# Designing a minibinder against the NqrF ferredoxin domain

How does a protein grip a surface of charged and polar side chains that water already serves well? Each group it buries needs a partner to replace that water. The target posing this problem is the 2Fe-2S ferredoxin-type domain of Na(+)-translocating NADH-quinone reductase subunit F (NqrF) from Chlamydia felis.

Target sequence: CKLKINNDDSLTKTVDSGHSLLSSLLDSGIPIPSPCGGKATCKQCKVKIVKGADQPLETDRATFSKRQLEQGWRLSCQTKVQHDMNLEIEERY

Starting binder, 73 residues: SPKYIARVIDRILNIVDDYVNSGDADKAARRVLDILRDNPGVTKKDAIKAIRKVAKEYPDEAKFYYKVIKLIN

In silico complex, binder last:
Amino acid sequence: CKLKINNDDSLTKTVDSGHSLLSSLLDSGIPIPSPCGGKATCKQCKVKIVKGADQPLETDRATFSKRQLEQGWRLSCQTKVQHDMNLEIEERY
Amino acid sequence: SPKYIARVIDRILNIVDDYVNSGDADKAARRVLDILRDNPGVTKKDAIKAIRKVAKEYPDEAKFYYKVIKLIN
């Protein structure tokens, strides 16, 4: 599966399917905060999936407003990589 | 520039949205005012107009958005 980041082909990552989006991003060298270790309790592993977002889970609905869900905001620790996705990840500087 | 203003407005809306489920309009408003202070090309009127538009589009959450507007104004 290909993860296209910030509409930048040089940032596209090829990852195996079946793992969490969080672990796939971390393994690809993209830092995403996850102080709870992927248990969806800290709600800090937020990513914006602009293309290929699956239906929100209950953990997504508890974290995000309706507007955020429609924009593709998801918890990456609860998102399984099963197909190509386009992501927006903001630098924190 | 229009792209800059749109980017700041989008950041403001995302900050407000982060507090919808908790209902903490005071923190949301403080965070919005901090962004406006740091980005003087974007006014309170710009932010209020954008939040009001969102409130109209998402009526189930509108009470929270209007509360944030009141605290910013």
């Amino acid at each position: 599966c290909k993860l296209k980041i910030n509409n930048d082909d040089s940032l596209t990552k090829t990852v195996d399917s079946g793992h969490s989006l969080l672990s796939s991003l971390l393994d690809s060298g993209i830092p995403i905060p996850s102080p709870c270790g992927g248990k969806a309790t800290c709600k800090q592993c937020k990513v914006k999936i602009v293309k290929g977002a699956d239906q929100p889970l209950e953990t997504d609905r508890a974290t995000f407003s309706k507007r955020q869900l429609e924009q593709g905001w998801r918890l990456s620790c609860q998102t399984k990589v099963q197909h190509d996705m386009n992501l927006e990840i903001e630098e924190r500087y | 520039s229009p792209k800059y203003i749109a980017r700041v407005i989008d950041r403001i809306l995302n900050i407000v949205d982060d507090y919808v489920n908790s209902g903490d309009a005071d923190k949301a408003a403080r965070r919005v005012l901090d962004i406006l202070r740091d980005n003087p090309g974007v006014t309170k009127k710009d932010a209020i107009k954008a939040i009001r538009k969102v409130a109209k589009e998402y009526p189930d959450e509108a009470k929270f958005y209007y509360k944030v507007i009141k605290l910013i104004n």

The site is a largely helical stretch of the target from R61 to Q71, flanked by K46 and W73 on strands. All structures and binding outcomes here are computer predictions, not measurements. Each round swaps binder residues in the template, meaning the best design so far.

## Round 1: Y58K

Problem: Binder Y58, in a loop, rests against target K66, R67 and E70 and hydrogen-bonds to E70. Can lysine do the same work?

Solution: The predicted loss is large, and the template stays. The variant has no reliable docked position. Lysine could pair with target E70, but it lacks the ring's broad surface and probably meets repulsion from K66 and R67.

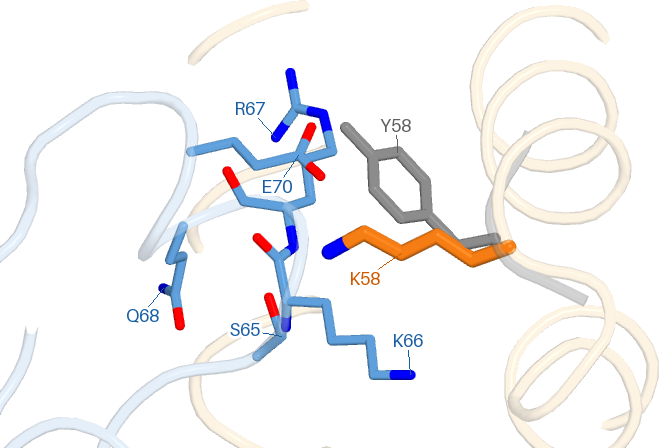
Y58K laid onto the earlier design's pose, with the old side chain gray, the new one orange and target S65, K66, R67, Q68 and E70 blue. The close-ups each come from a single predicted structure, whose polar contacts are dashed; the text goes by what most predictions agree on, which may be fewer bonds.

## Round 2: P2M

Problem: Binder P2, at the start of helix 1, makes no lasting target contact. What does methionine change?

Solution: Predicted binding is essentially unchanged, and the swap is dropped. Methionine makes no lasting contact either, which likely explains the indifference.

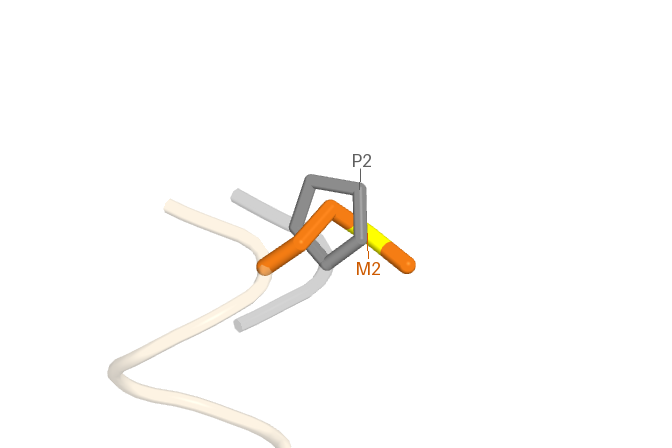
P2M, with no target residue close enough to draw.

## Round 3: D60S

Problem: Binder D60, in helix 4, forms a salt bridge with target K66. How does serine compare?

Solution: The swap is predicted to be tolerated, without earning a place in the template. Serine hydrogen-bonds to target K66, so a neutral polar partner seems sufficient here.

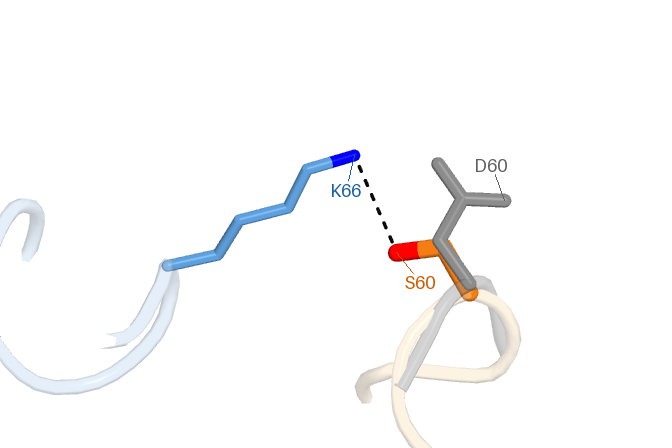
D60S beside target K66.

## Round 4: L13D+V54Q

Problem: Binder L13 in helix 1 and V54 in helix 3 both lie against target R67. What happens with aspartate and glutamine in their places?

Solution: The pair is expected to reduce affinity sharply and is discarded. The model cannot place the binder with confidence. Arginine has a hydrocarbon stem as well as a charged tip, and these swaps may strip away its nonpolar support. Their separate effects are unknown.

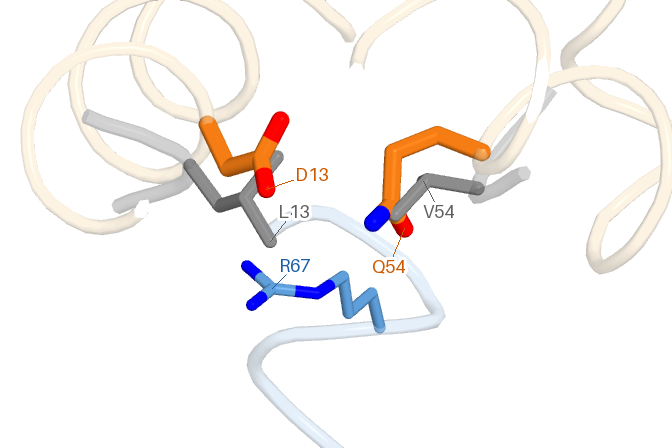
L13D+V54Q around target R67.

## Round 5: N21E

Problem: Binder N21, in helix 1, hydrogen-bonds to the backbone of target R61 and A62. How does glutamate fare?

Solution: The score is about level, so N21 stays. Glutamate loses those bonds but lies against target A62, T63 and F64, while binder D60 gains packing against target K66. The added surface contact may offset the lost bonds.

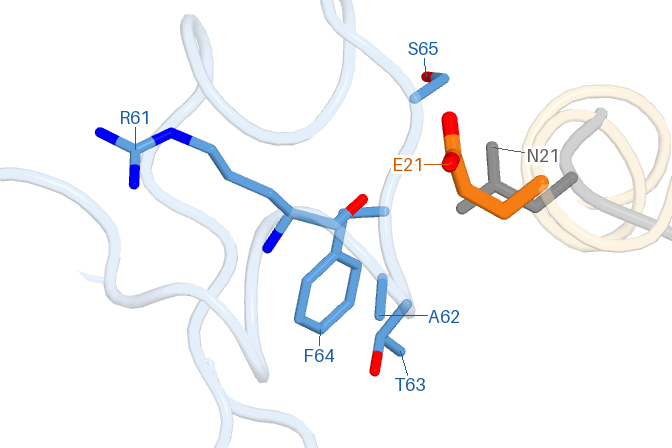
N21E beside target R61, A62, T63, F64 and S65.

## Round 6: Y58R

Problem: Binder Y58 contacts target K66, R67 and E70. Can arginine, with its flat tip, stand in for the ring?

Solution: This swap is predicted to be severely damaging, and tyrosine remains. No dependable pose emerges. As with lysine, the likely trouble is losing the ring while adding positive charge beside target K66 and R67.

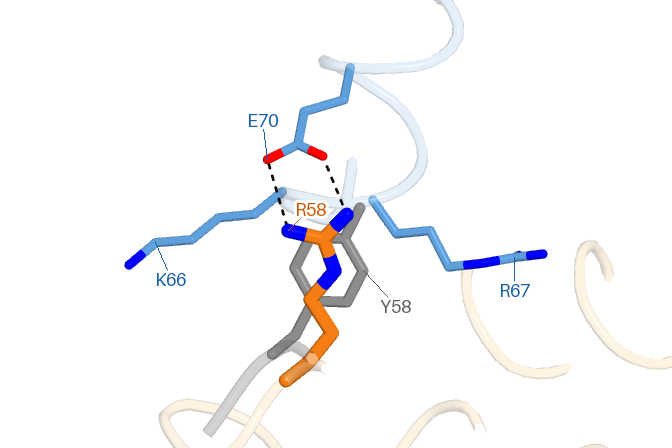
Y58R near target K66, R67 and E70.

## Round 7: L13E+V54E

Problem: Binder L13 and V54 flank the positively charged target R67. What if both become glutamate?

Solution: Predicted binding is greatly reduced, leaving the template as it is. The docking is again uncertain. Opposite charge apparently cannot replace nonpolar packing, and neighbouring carboxylates may also destabilize the binder itself.

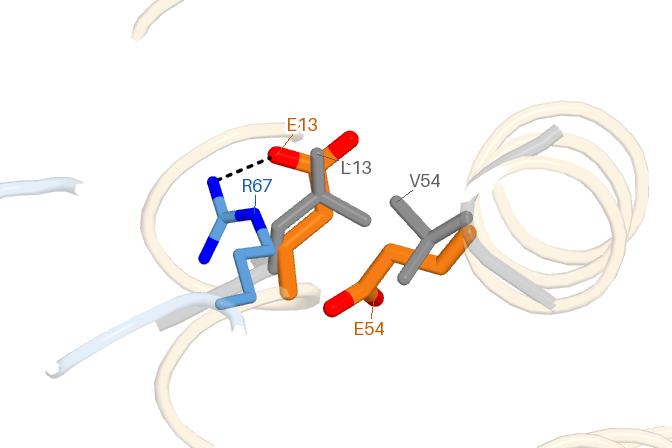
L13E+V54E around target R67.

## Round 8: L13W

Problem: Binder L13 presses against target R67. What does the larger tryptophan do there?

Solution: The variant is inferior by the score and is set aside. It settles into no convincing complex, so the cause is uncertain, but the indole may be too bulky for the space leucine fills.

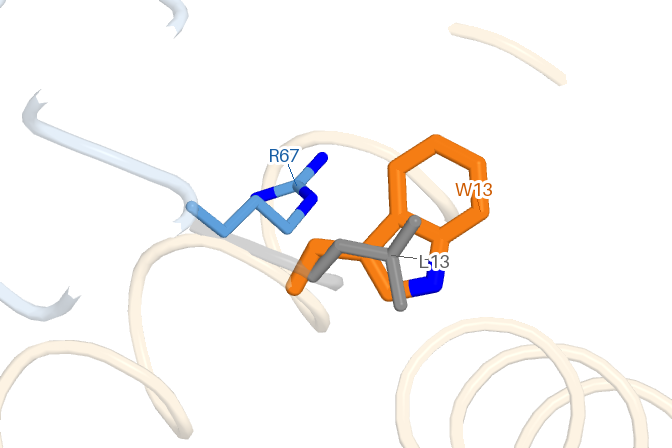
L13W beside target R67.

## Round 9: D10E

Problem: Binder D10, in helix 1, only grazes target R67. Does one more methylene matter?

Solution: The swap is expected to enhance affinity and enters the template. E10 forms a salt bridge with target R67 and a hydrogen bond to Q71. The charge is the same, so the gain probably comes from reach.

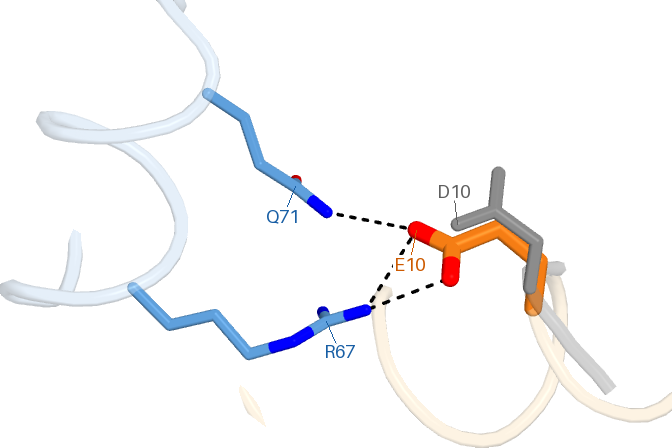
D10E with target R67 and Q71.

## Round 10: D18N

Problem: Binder D18, in helix 1, forms a salt bridge with target K46 and a hydrogen bond to Q68. What follows from making it an amide?

Solution: Predicted binding holds about steady, and D18 is retained. Asparagine keeps the bond to target Q68 and gives up the salt bridge, suggesting that the pairing with K46 adds little.

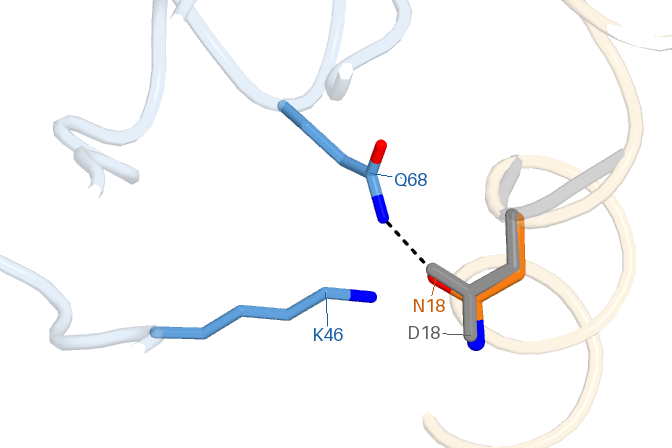
D18N with target K46 and Q68.

## Round 11: P2L+E10D

Problem: Binder P2 has no stable target contact, while E10 engages target R67 and Q71. How do leucine and aspartate perform together?

Solution: The result is a predicted loss, and neither swap is kept. L2 finds no steady partner, and D10 hardly reaches target R67. Position 10 is the likely cause, since this reverses the swap isolated in round 9.

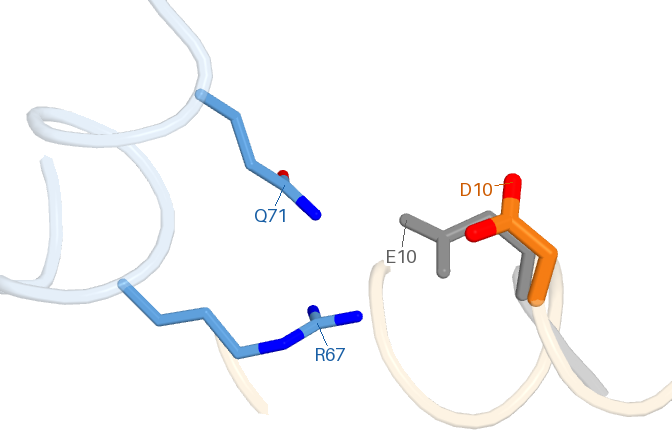
E10D with target R67 and Q71.

## Round 12: N14Y+N21W

Problem: In helix 1 of the template, N14 hydrogen-bonds to target Q68, and N21 to the backbone of target R61, A62 and F64. What do aromatic rings make of these positions?

Solution: By the score the variant is far inferior, so both asparagines stay. Y14 meets target W73 and W21 meets target A62, but the amide hydrogen bonds vanish, as does the bond from binder D18 to target Q68. The new packing seems a poor trade for that polar network, though neither swap can be singled out.

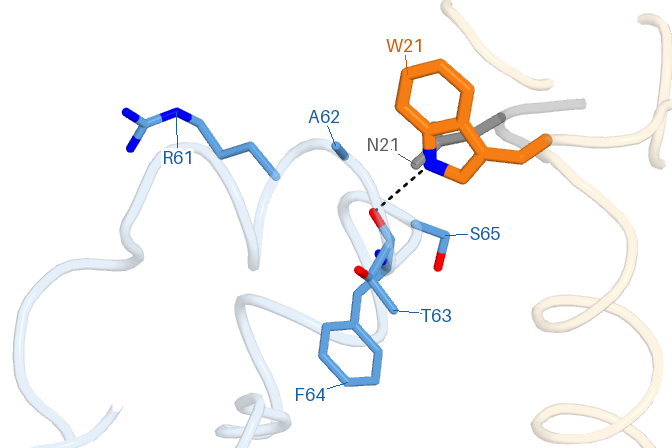
N21W beside target R61, A62, T63, F64 and S65.

## Round 13: L13Y

Problem: Binder L13 sits against target R67. Does tyrosine, a ring with a hydroxyl, suit that spot?

Solution: A large predicted loss keeps leucine in the template. The binder's placement becomes unreliable. Together with tryptophan, this suggests that a rigid ring fits poorly where a compact, branched side chain sits.

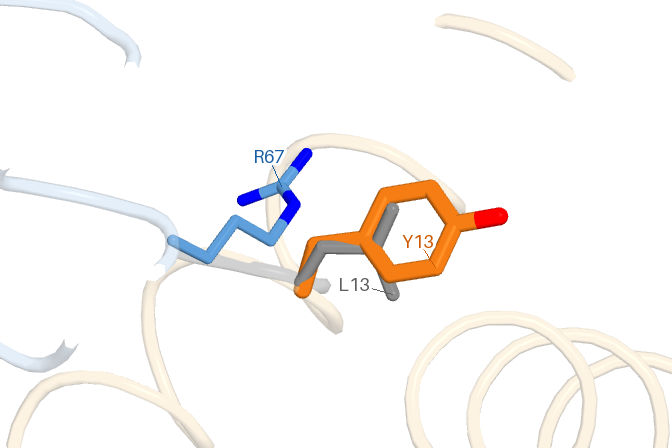
L13Y beside target R67.

## Round 14: E10S+E61Q

Problem: Binder E10 engages target R67 and Q71. Binder E61, in helix 4, lies against target S65 and K66 and hydrogen-bonds to the K66 backbone. What happens when both become neutral?

Solution: Predicted binding is reduced, and both glutamates remain. S10 makes no lasting contact, and Q61 only brushes target K66. Binder D17 also loses its hydrogen bond to target S65, and binder D60 its salt bridge to K66. The interface appears to loosen broadly, but the share due to each swap is unknown.

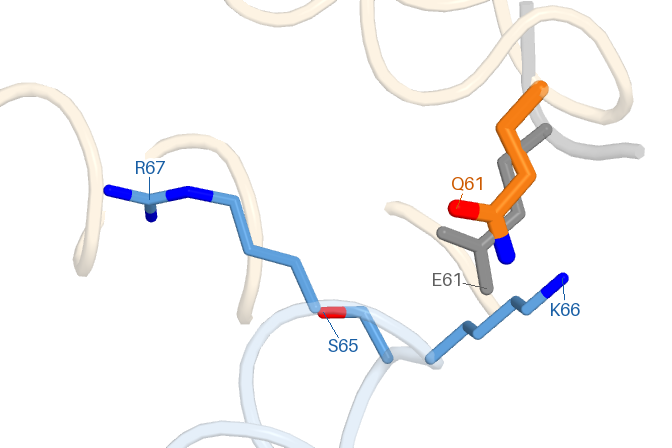
E61Q near target S65, K66 and R67.

## Round 15: I5R+N21Q

Problem: Binder I5, in helix 1, has no steady target contact, and N21 bonds to the backbone of target R61, A62 and F64. What do arginine and glutamine bring?

Solution: The pair is predicted to be advantageous, and both swaps join the template. R5 makes no steady contact. Q21 hydrogen-bonds to the backbone of target R61 and F64 and rests against A62, T63 and F64. Combining an amide's bonds with glutamate-like packing is a plausible explanation, but neither swap is tested alone.

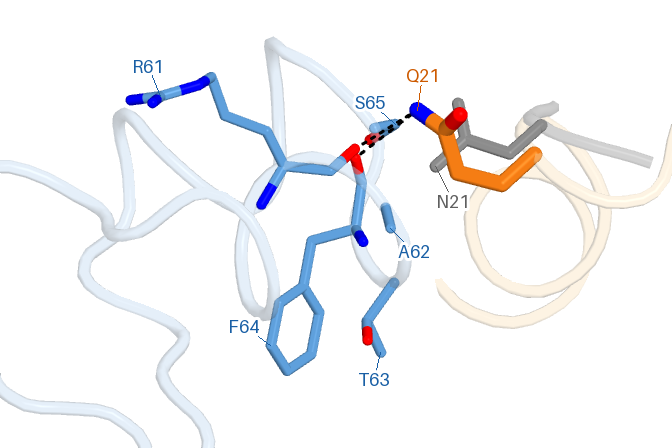
N21Q beside target R61, A62, T63, F64 and S65.

## Round 16: N14Q

Problem: Binder N14 hydrogen-bonds to target Q68. What does a longer amide do here?

Solution: Predicted binding is improved, and Q14 is carried forward. It keeps the bond to target Q68, adds one to Q71 and packs against W73. The extra length probably lets it reach the ring without sacrificing polar contacts.

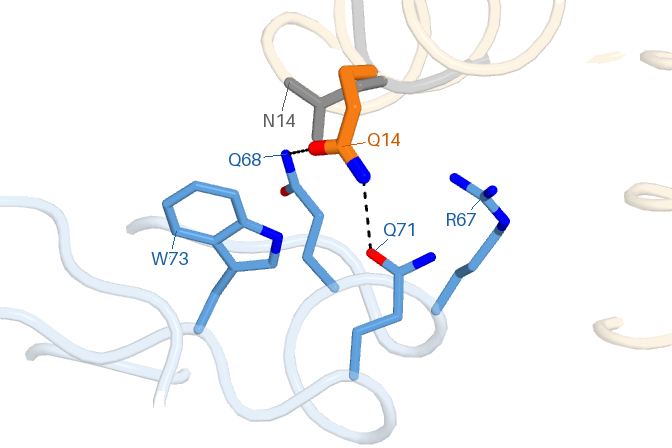
N14Q with target R67, Q68, Q71 and W73.

## Round 17: E10K

Problem: Binder E10 pairs with target R67 and hydrogen-bonds to Q71. What does reversing its charge do?

Solution: Lysine is expected to reduce affinity and is not adopted. K10 loses those contacts and sits near the like charge of target K48, while binder Q14 loses its bonds to target Q68 and Q71. Repulsion likely compounds the loss of the salt bridge and disturbs the neighbouring contacts.

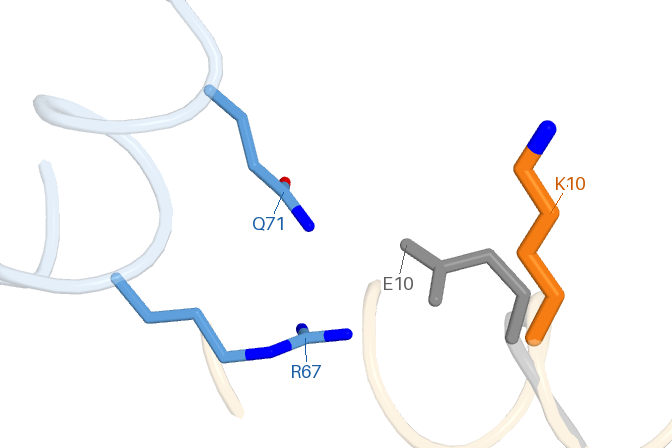
E10K with target R67 and Q71.

## The resulting design

The best design is the template from round 16, carrying I5R+D10E+N14Q+N21Q. Its predicted binding is far better than that of the starting binder, and its interface is modelled with confidence.

Final sequence: SPKYRARVIERILQIVDDYVQSGDADKAARRVLDILRDNPGVTKKDAIKAIRKVAKEYPDEAKFYYKVIKLIN

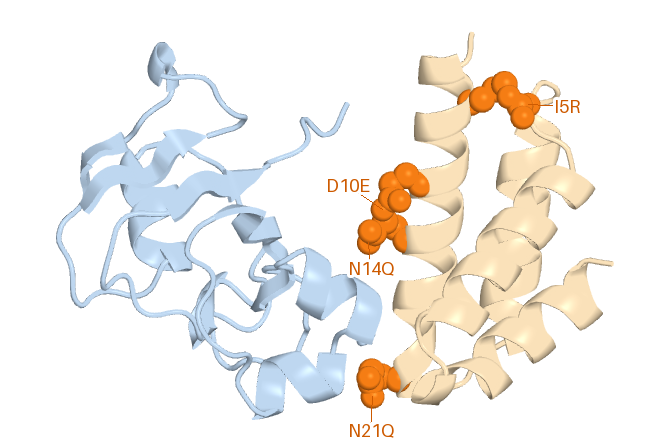
The whole final complex, with the target pale blue, the binder pale orange and side chains that differ from the start as orange spheres.

## What this target wants

The predictions favor surrounding target R67 with both packing and charge. Binder L13, V54 and Y58 supply the packing, while E10 and D17 supply salt bridges. Position 13 appears to need a compact nonpolar side chain, position 58 its tyrosine, and position 10 an acid with glutamate's reach.

Along helix 1, the predictions favor glutamine at binder position 14, linking target Q68, Q71 and W73. Glutamine at 21 fits the target's R61 to F64 stretch, although its gain comes only alongside I5R. Binder D17, V20 and E61 cover target S65, but D17 and V20 are never varied, and V54 and E61 change only in pairs. Binder positions 18 and 60 tolerate the neutral polar residues tried, and position 2 seems to matter little.

The changes to avoid, by these predictions, are positive charge at binder positions 10 or 58, short side chains at 10, large rings at 13, polar or acidic replacements at 13 and 54 together, and aromatics at 14 and 21 together.